Designing a nanobody against a Methylococcales plasmid stabilization system protein

The nanobody covers a surface of the Methylococcales plasmid stabilization system protein built largely from strands, where hydrophobic side chains lie among charged ones. All structures and binding outcomes described here come from computation, not measurement.

Target sequence: MYRVIYRKTAAKALLKMPHRAAEQFKEAFEQMAINDEDGLDIKKLEGREGFRLRIGGYRAIYLKLNDVLIIEVLKVGSRGDIYK

Starting nanobody, numbered sequentially along its chain: QLQLVESGGGLVQAGGSLRLSCTASGSTYRQGWFRQGPGKEREFVAYIYTDDDETYYADSVKGRFTISRDNAKNTLYLQMNSLKSEDTAVYYCAALDSIRGGGKAVWGKGTRVTVSS

At the start, binder Phe34, Leu96 and Trp107 rest against target Val68, while binder Phe44, Tyr47 and Tyr56 between them cover target Ile70 and Ile5. Salt bridges join binder Arg30 to target Glu72, binder Asp52 to target Arg7, and binder Glu54 to target Arg7 and Lys8. Each new design is made from, and compared with, the best so far, called the working design.

The Arg30→Lys, Gly101→Tyr and Lys104→Glu design is predicted to bind less tightly than the starting nanobody. Of the original residues, Arg30 pairs with target Glu72, while the other two only graze the target. The new design cannot be placed reliably on the target, so its contacts offer no explanation.

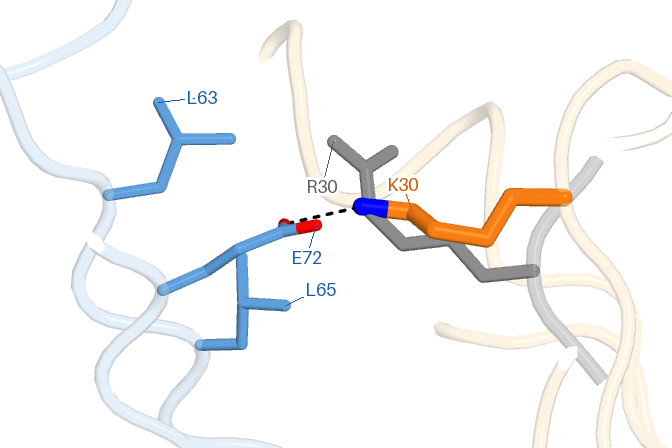
Arg30→Lys near target Leu63, Leu65 and Glu72, with the old side chain gray, the new one orange and target residues blue. Throughout, dashed lines are the polar contacts of just the one model drawn; only those that persist from model to model count as bonds in the text.

With Gly102→Asn and Ala105→Leu, predicted binding underperforms the working design. Gly102 skims target Leu65, and Ala105 sits against target Asp67, hydrogen bonding to it through the backbone. Leucine may crowd that close approach, but the new binding geometry is uncertain and either change could be responsible.

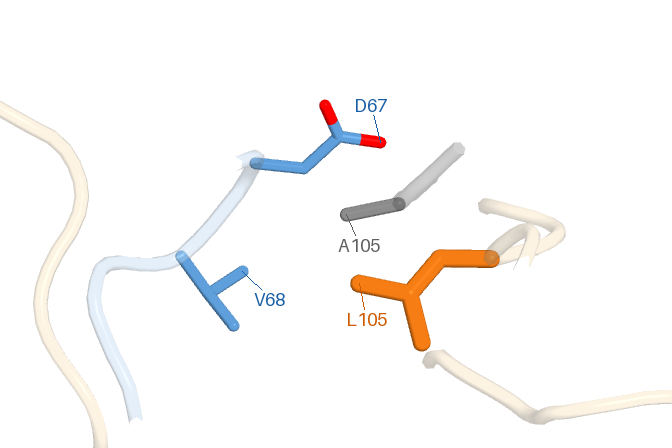
Ala105→Leu beside target Asp67 and Val68.

Lys104→Phe destabilizes the modelled complex. Both side chains only brush target Asp67, and binder Tyr47 gains contact with target Ile5, so the contacts do not explain the loss. A positive charge near the aspartate may help even without a salt bridge.

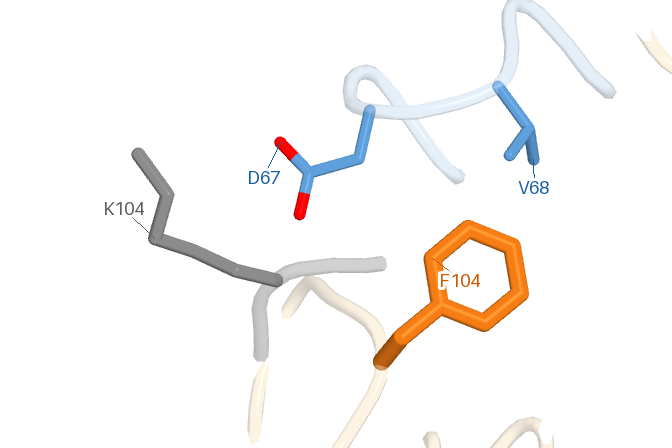
Lys104→Phe near target Asp67 and Val68.

If Tyr49→Asp, Glu54→Asp and Lys104→Asn are tested together, they are expected to come out far behind the working design. Tyr49 lies against target Arg7 and Glu72, and Glu54 pairs with target Arg7 and Lys8. No dependable arrangement emerges afterwards. An aspartate at 49 might repel target Glu72, although its effect is not isolated.

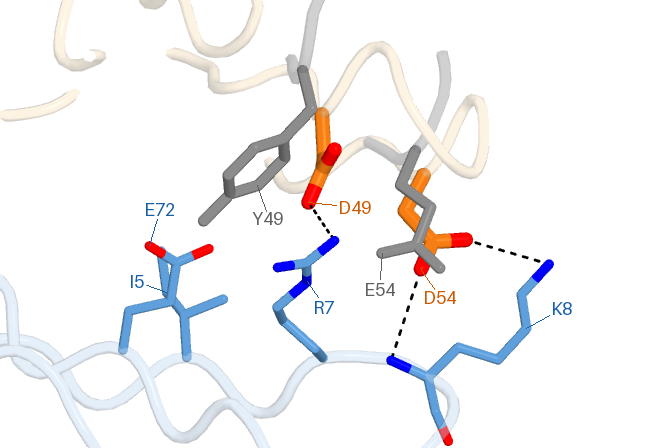
Tyr49→Asp and Glu54→Asp with target Ile5, Arg7, Lys8 and Glu72.

Grafting Gln31→Glu and Tyr49→Phe onto the working design improves its predicted grip, and both changes are carried forward. Position 31 has no lasting target contact in either form. Phe49 still meets target Arg7 and Glu72, but lacks the hydroxyl that bonded to the glutamate. Binder Tyr47 now touches and hydrogen bonds to that glutamate and also reaches target Ile5, suggesting that it may be the more suitable donor.

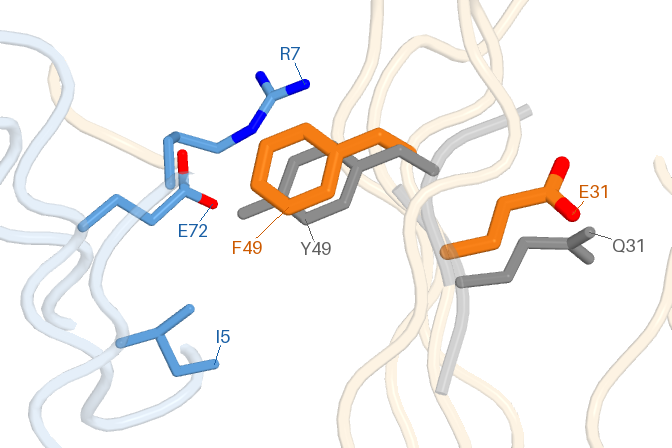
Tyr49→Phe and Gln31→Glu with target Ile5, Arg7 and Glu72.

The Tyr56→Val design is predicted to bind less tightly than the working design. In the working design, Tyr56 covers target Ile5 and Tyr6 and hydrogen bonds to the latter's backbone. Valine, shorter and without a hydroxyl, keeps only the Ile5 contact. Binder Tyr47 also lets go of target Glu72, so part of the cost may be indirect.

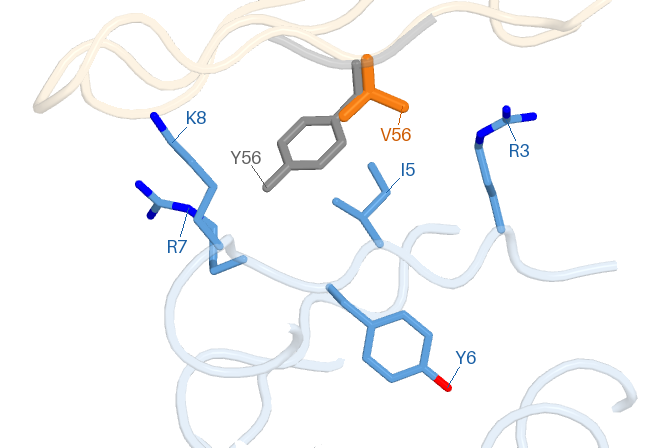
Tyr56→Val among target Arg3, Ile5, Tyr6, Arg7 and Lys8.

The Glu54→Trp design's computed binding falls short of the working design's. Glutamate forms a salt bridge with target Arg7 and a hydrogen bond to the backbone of target Lys8. Tryptophan still touches both and bonds to the backbone of target Tyr6, while binder Phe49 reaches target Ile5. These gains apparently cannot replace a negative charge beside two basic residues.

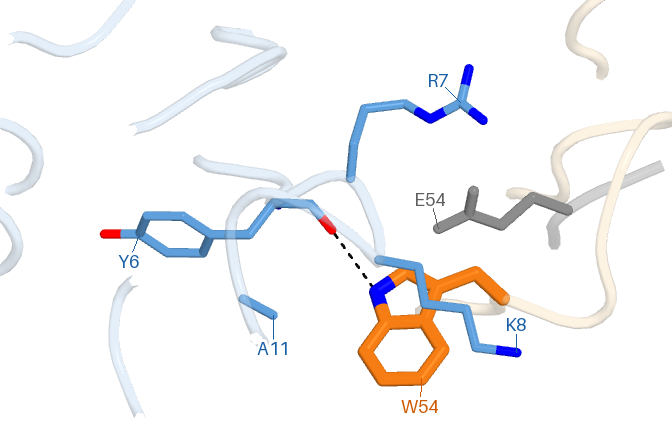
Glu54→Trp with target Tyr6, Arg7, Lys8 and Ala11.

Together, Asp51→Glu, Glu54→Asp and Ala94→Trp leave the predicted stability of the complex about unchanged, and are not kept. Position 51 loses a faint contact with target Arg7, Asp54 pairs with target Arg7 and Lys8, and Trp94 reaches target Val68 and Ile70. A shorter acid at 54 seems tolerable here, though gains and losses could be cancelling.

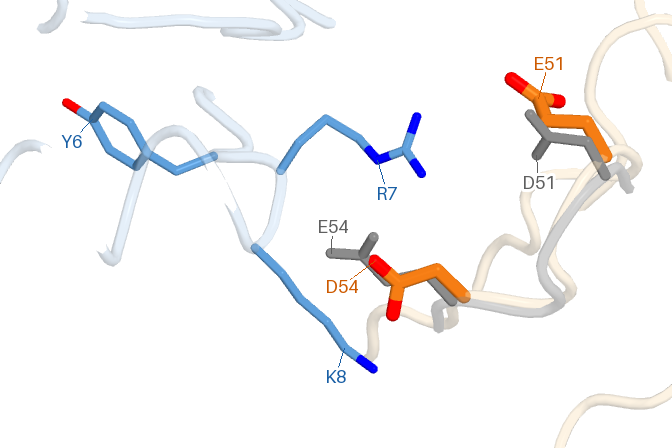
Glu54→Asp and Asp51→Glu near target Tyr6, Arg7 and Lys8.

If Phe49→Tyr, Gly101→Tyr and Lys104→His are tested together, the prediction puts them behind the working design. Tyr49 regains its hydrogen bond to target Glu72, while binder Tyr47 loses both its bond and its packing there. Tyr101 finds no steady partner and His104 only grazes target Asp67. A new bond from binder Tyr29 to target Arg7 is apparently too little compensation.

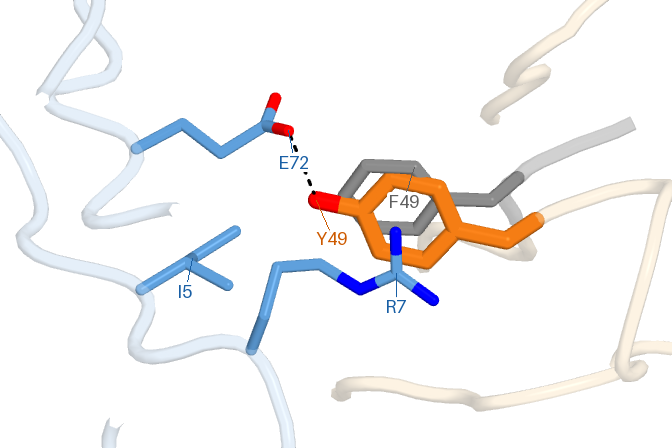
Phe49→Tyr with target Ile5, Arg7 and Glu72.

Introducing Glu54→Tyr greatly loosens the working design's predicted grip. Tyrosine touches target Lys8 but gives up the backbone hydrogen bond there and the salt bridge with target Arg7. Although binder Tyr29 bonds to that arginine, packing is lost between binder Phe44 and target Ile70, and between binder Tyr47 and target Glu72. The disturbance thus appears to spread across the interface.

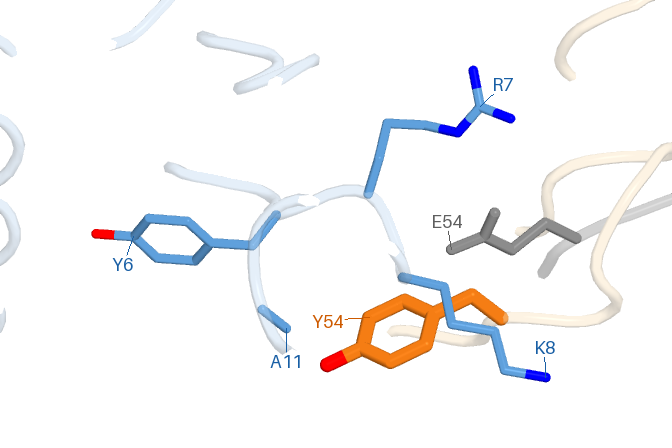
Glu54→Tyr beside target Tyr6, Arg7, Lys8 and Ala11.

The design with Phe49→Tyr alone is predicted to bind less tightly than the working design. The hydroxyl again bonds to target Glu72, and binder Tyr47 again loses its packing against that residue. This single change isolates the hydroxyl as unfavorable: an added hydrogen bond may cost more in neighboring contacts than it returns.

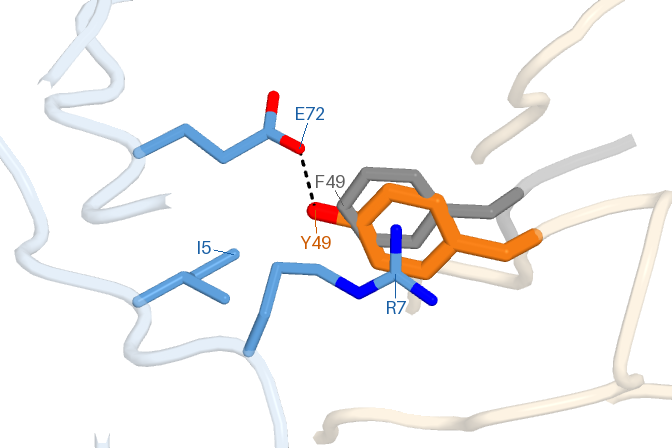
Phe49→Tyr near target Ile5, Arg7 and Glu72.

With Phe49→Gln and Tyr56→Val, modelled binding underperforms the working design. Glutamine trades the ring's packing against target Arg7 and Glu72 for a hydrogen bond to the arginine, and valine again loses target Tyr6. Since Val56 is unfavorable alone, glutamine's share is unclear.

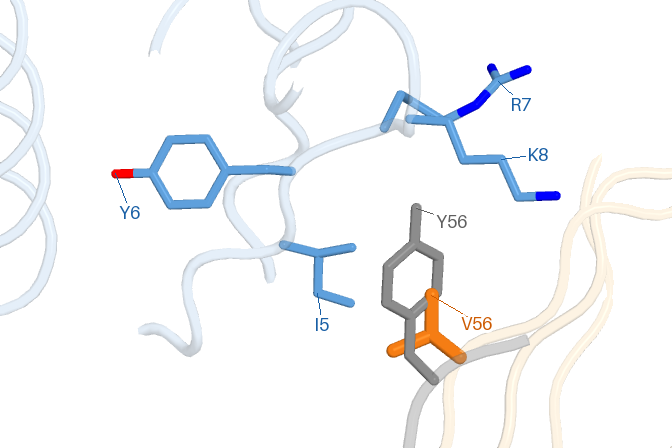
Tyr56→Val with target Ile5, Tyr6, Arg7 and Lys8.

Combining Tyr47→Asn, Glu54→Gln and Gly102→Ala strongly destabilizes the predicted complex. Tyr47 spans target Ile5, Ile70 and Glu72, Glu54 pairs with target Arg7, and Gly102 skims target Glu49 and Leu65. Removing both a central ring and a complementary charge is a plausible cause, but the new structure is too uncertain to confirm it.

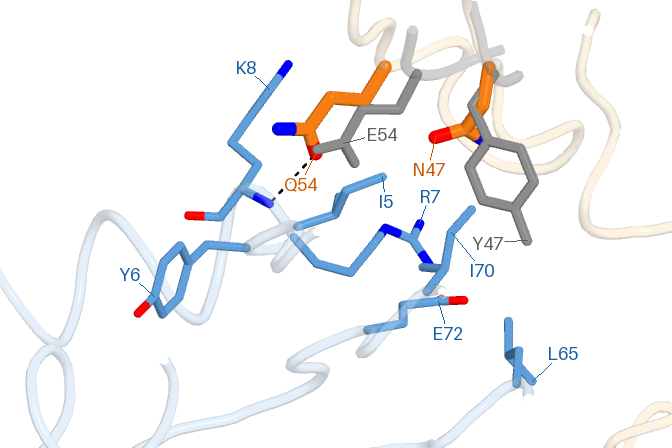
Glu54→Gln and Tyr47→Asn among target Ile5, Arg7, Lys8, Ile70 and Glu72.

If Phe49→Ile is tested, it is expected to come out ahead, and it joins the working design. Isoleucine keeps the contact with target Arg7 and drops the one with target Glu72. No added contact explains the gain. Perhaps a smaller nonpolar side chain leaves that glutamate more room for its polar partners, binder Arg30 and Tyr47.

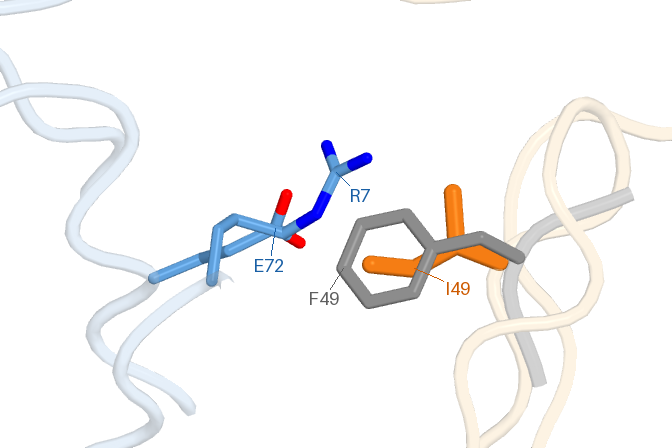
Phe49→Ile beside target Arg7 and Glu72.

Grafting Ser98→Gly onto the working design leaves its predicted grip about the same. Neither residue makes a lasting contact with the target, which fits the result, and serine stays.

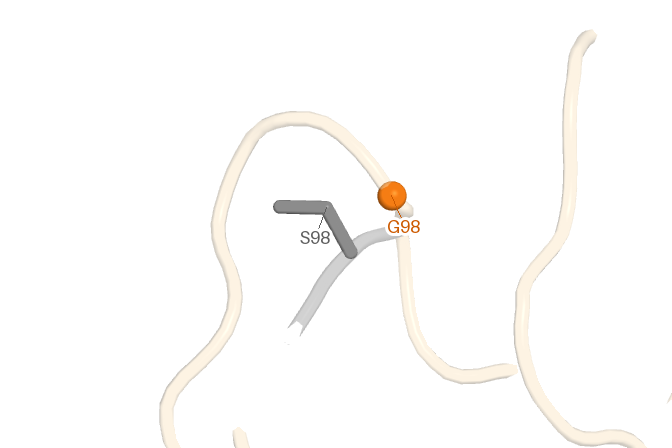
Ser98→Gly, with no target residue close enough to be drawn.

The Asp52→Ile and Tyr56→His design is predicted to bind about as tightly as the working design, and is not adopted. Ile52 lies against target Arg7, which loses its salt bridges to binder positions 52 and 54. His56 keeps target Ile5 but loses target Tyr6. Those lost contacts therefore seem dispensable in this setting, perhaps because new packing compensates.

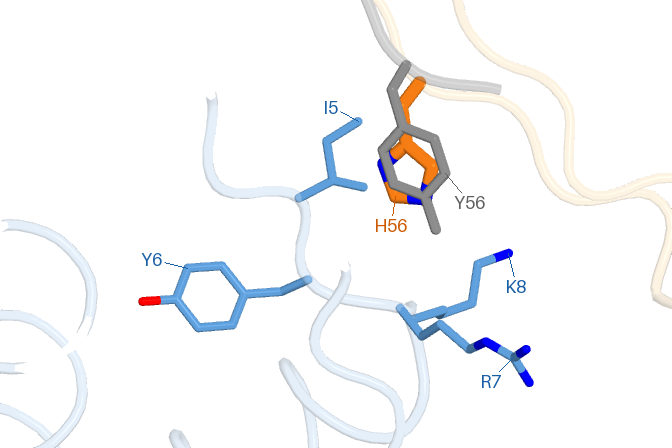
Tyr56→His with target Ile5, Tyr6, Arg7 and Lys8.

With Arg100→Tyr and Ala105→Lys, computed binding falls far below that of the working design. Arg100 only brushes target Glu49, whereas Ala105 fits against target Asp67. Lysine might look like a natural partner for aspartate, yet no reliable complex emerges. Crowding at 105 would fit both this result and the leucine one, though neither isolates it.

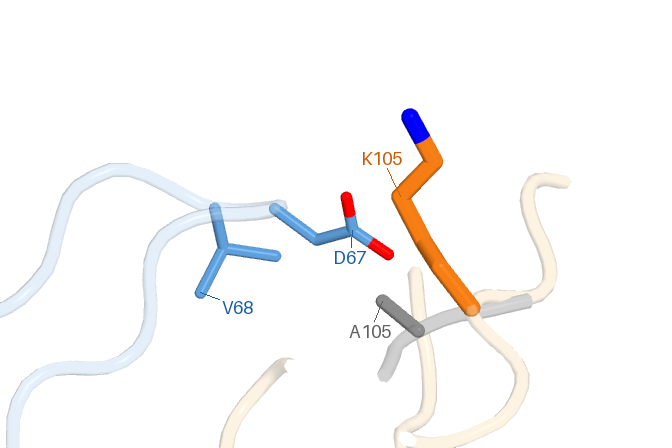
Ala105→Lys beside target Asp67 and Val68.

Together, Arg30→Asn, Ile99→Arg and Gly103→Ala destabilize the modelled complex. Short, neutral Asn30 hardly reaches target Glu72, so the salt bridge disappears. Arg99 only grazes target Glu49, and Ala103 has no steady contact. The lost charge pair may outweigh new packing of binder Leu96 against target Val68 and binder Ser98 against target Leu65.

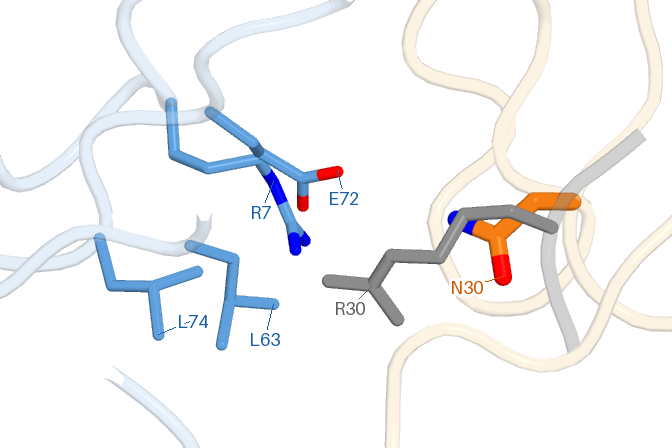
Arg30→Asn among target Arg7, Leu63, Glu72 and Leu74.

If Ile49→Pro, Leu96→Ile and Gly102→Phe are tested together, they are expected to come out ahead, and all three are kept. Pro49 retains contact with target Arg7, and Ile96 touches target Val68 as well as Leu65. Where glycine only skimmed target Glu49, Phe102 covers it along with target Leu63 and Leu65. Binder Arg30 also gains target Leu63, and binder Tyr56 gains target Arg7. Broader hydrophobic coverage is a likely reason, but no single change can take the credit.

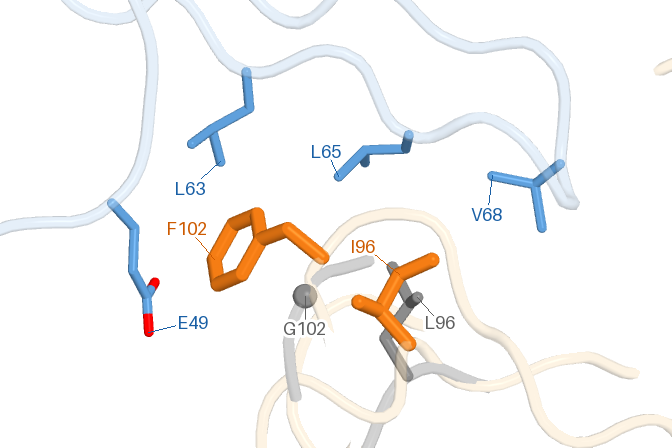
Gly102→Phe and Leu96→Ile with target Glu49, Leu63, Leu65 and Val68.

This is the best design overall. It differs from the start by Gln31→Glu, Tyr49→Pro, Leu96→Ile and Gly102→Phe, and is predicted to bind far better, with a confidently modelled interface.

Final sequence: QLQLVESGGGLVQAGGSLRLSCTASGSTYREGWFRQGPGKEREFVAYIPTDDDETYYADSVKGRFTISRDNAKNTLYLQMNSLKSEDTAVYYCAAIDSIRGFGKAVWGKGTRVTVSS

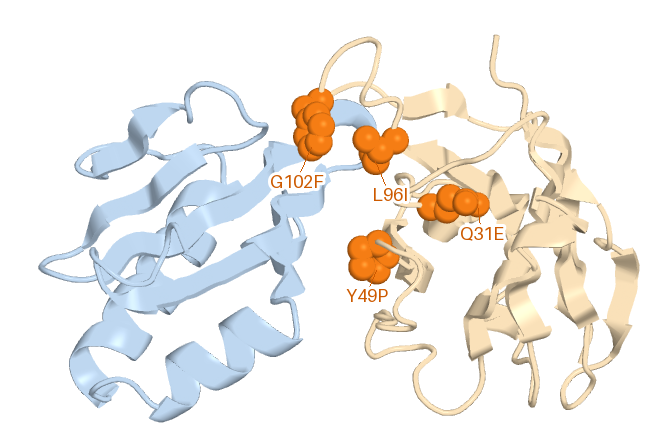
The whole final complex, with the target pale blue, the binder pale orange and side chains that differ from the start as orange spheres.

The predictions favor a binder that covers this target's hydrophobic residues broadly. Aromatic binder Phe44, Tyr47 and Tyr56 share target Ile5 and Ile70, while binder Phe34, Ile96 and Trp107 surround target Val68. Binder Phe102, seen only in combination, extends the coverage to target Leu63 and Leu65.

Around that core, they favor binder Arg30 and Tyr47 as partners for target Glu72, and an acid at binder position 54 facing target Arg7 and Lys8. Binder position 49 does best with a compact nonpolar side chain, while position 52 appears to accept either an acid or a hydrophobic residue. Small residues at binder positions 103 and 105 accompany backbone hydrogen bonds to target Asp67.

On the binder, the predictions argue against tyrosine at 49, aromatic replacements at 54, valine at 56 and phenylalanine at 104. Less certainly, because the evidence comes from combined changes, they also discourage enlarging Ala105 and replacing Arg30 or Tyr47.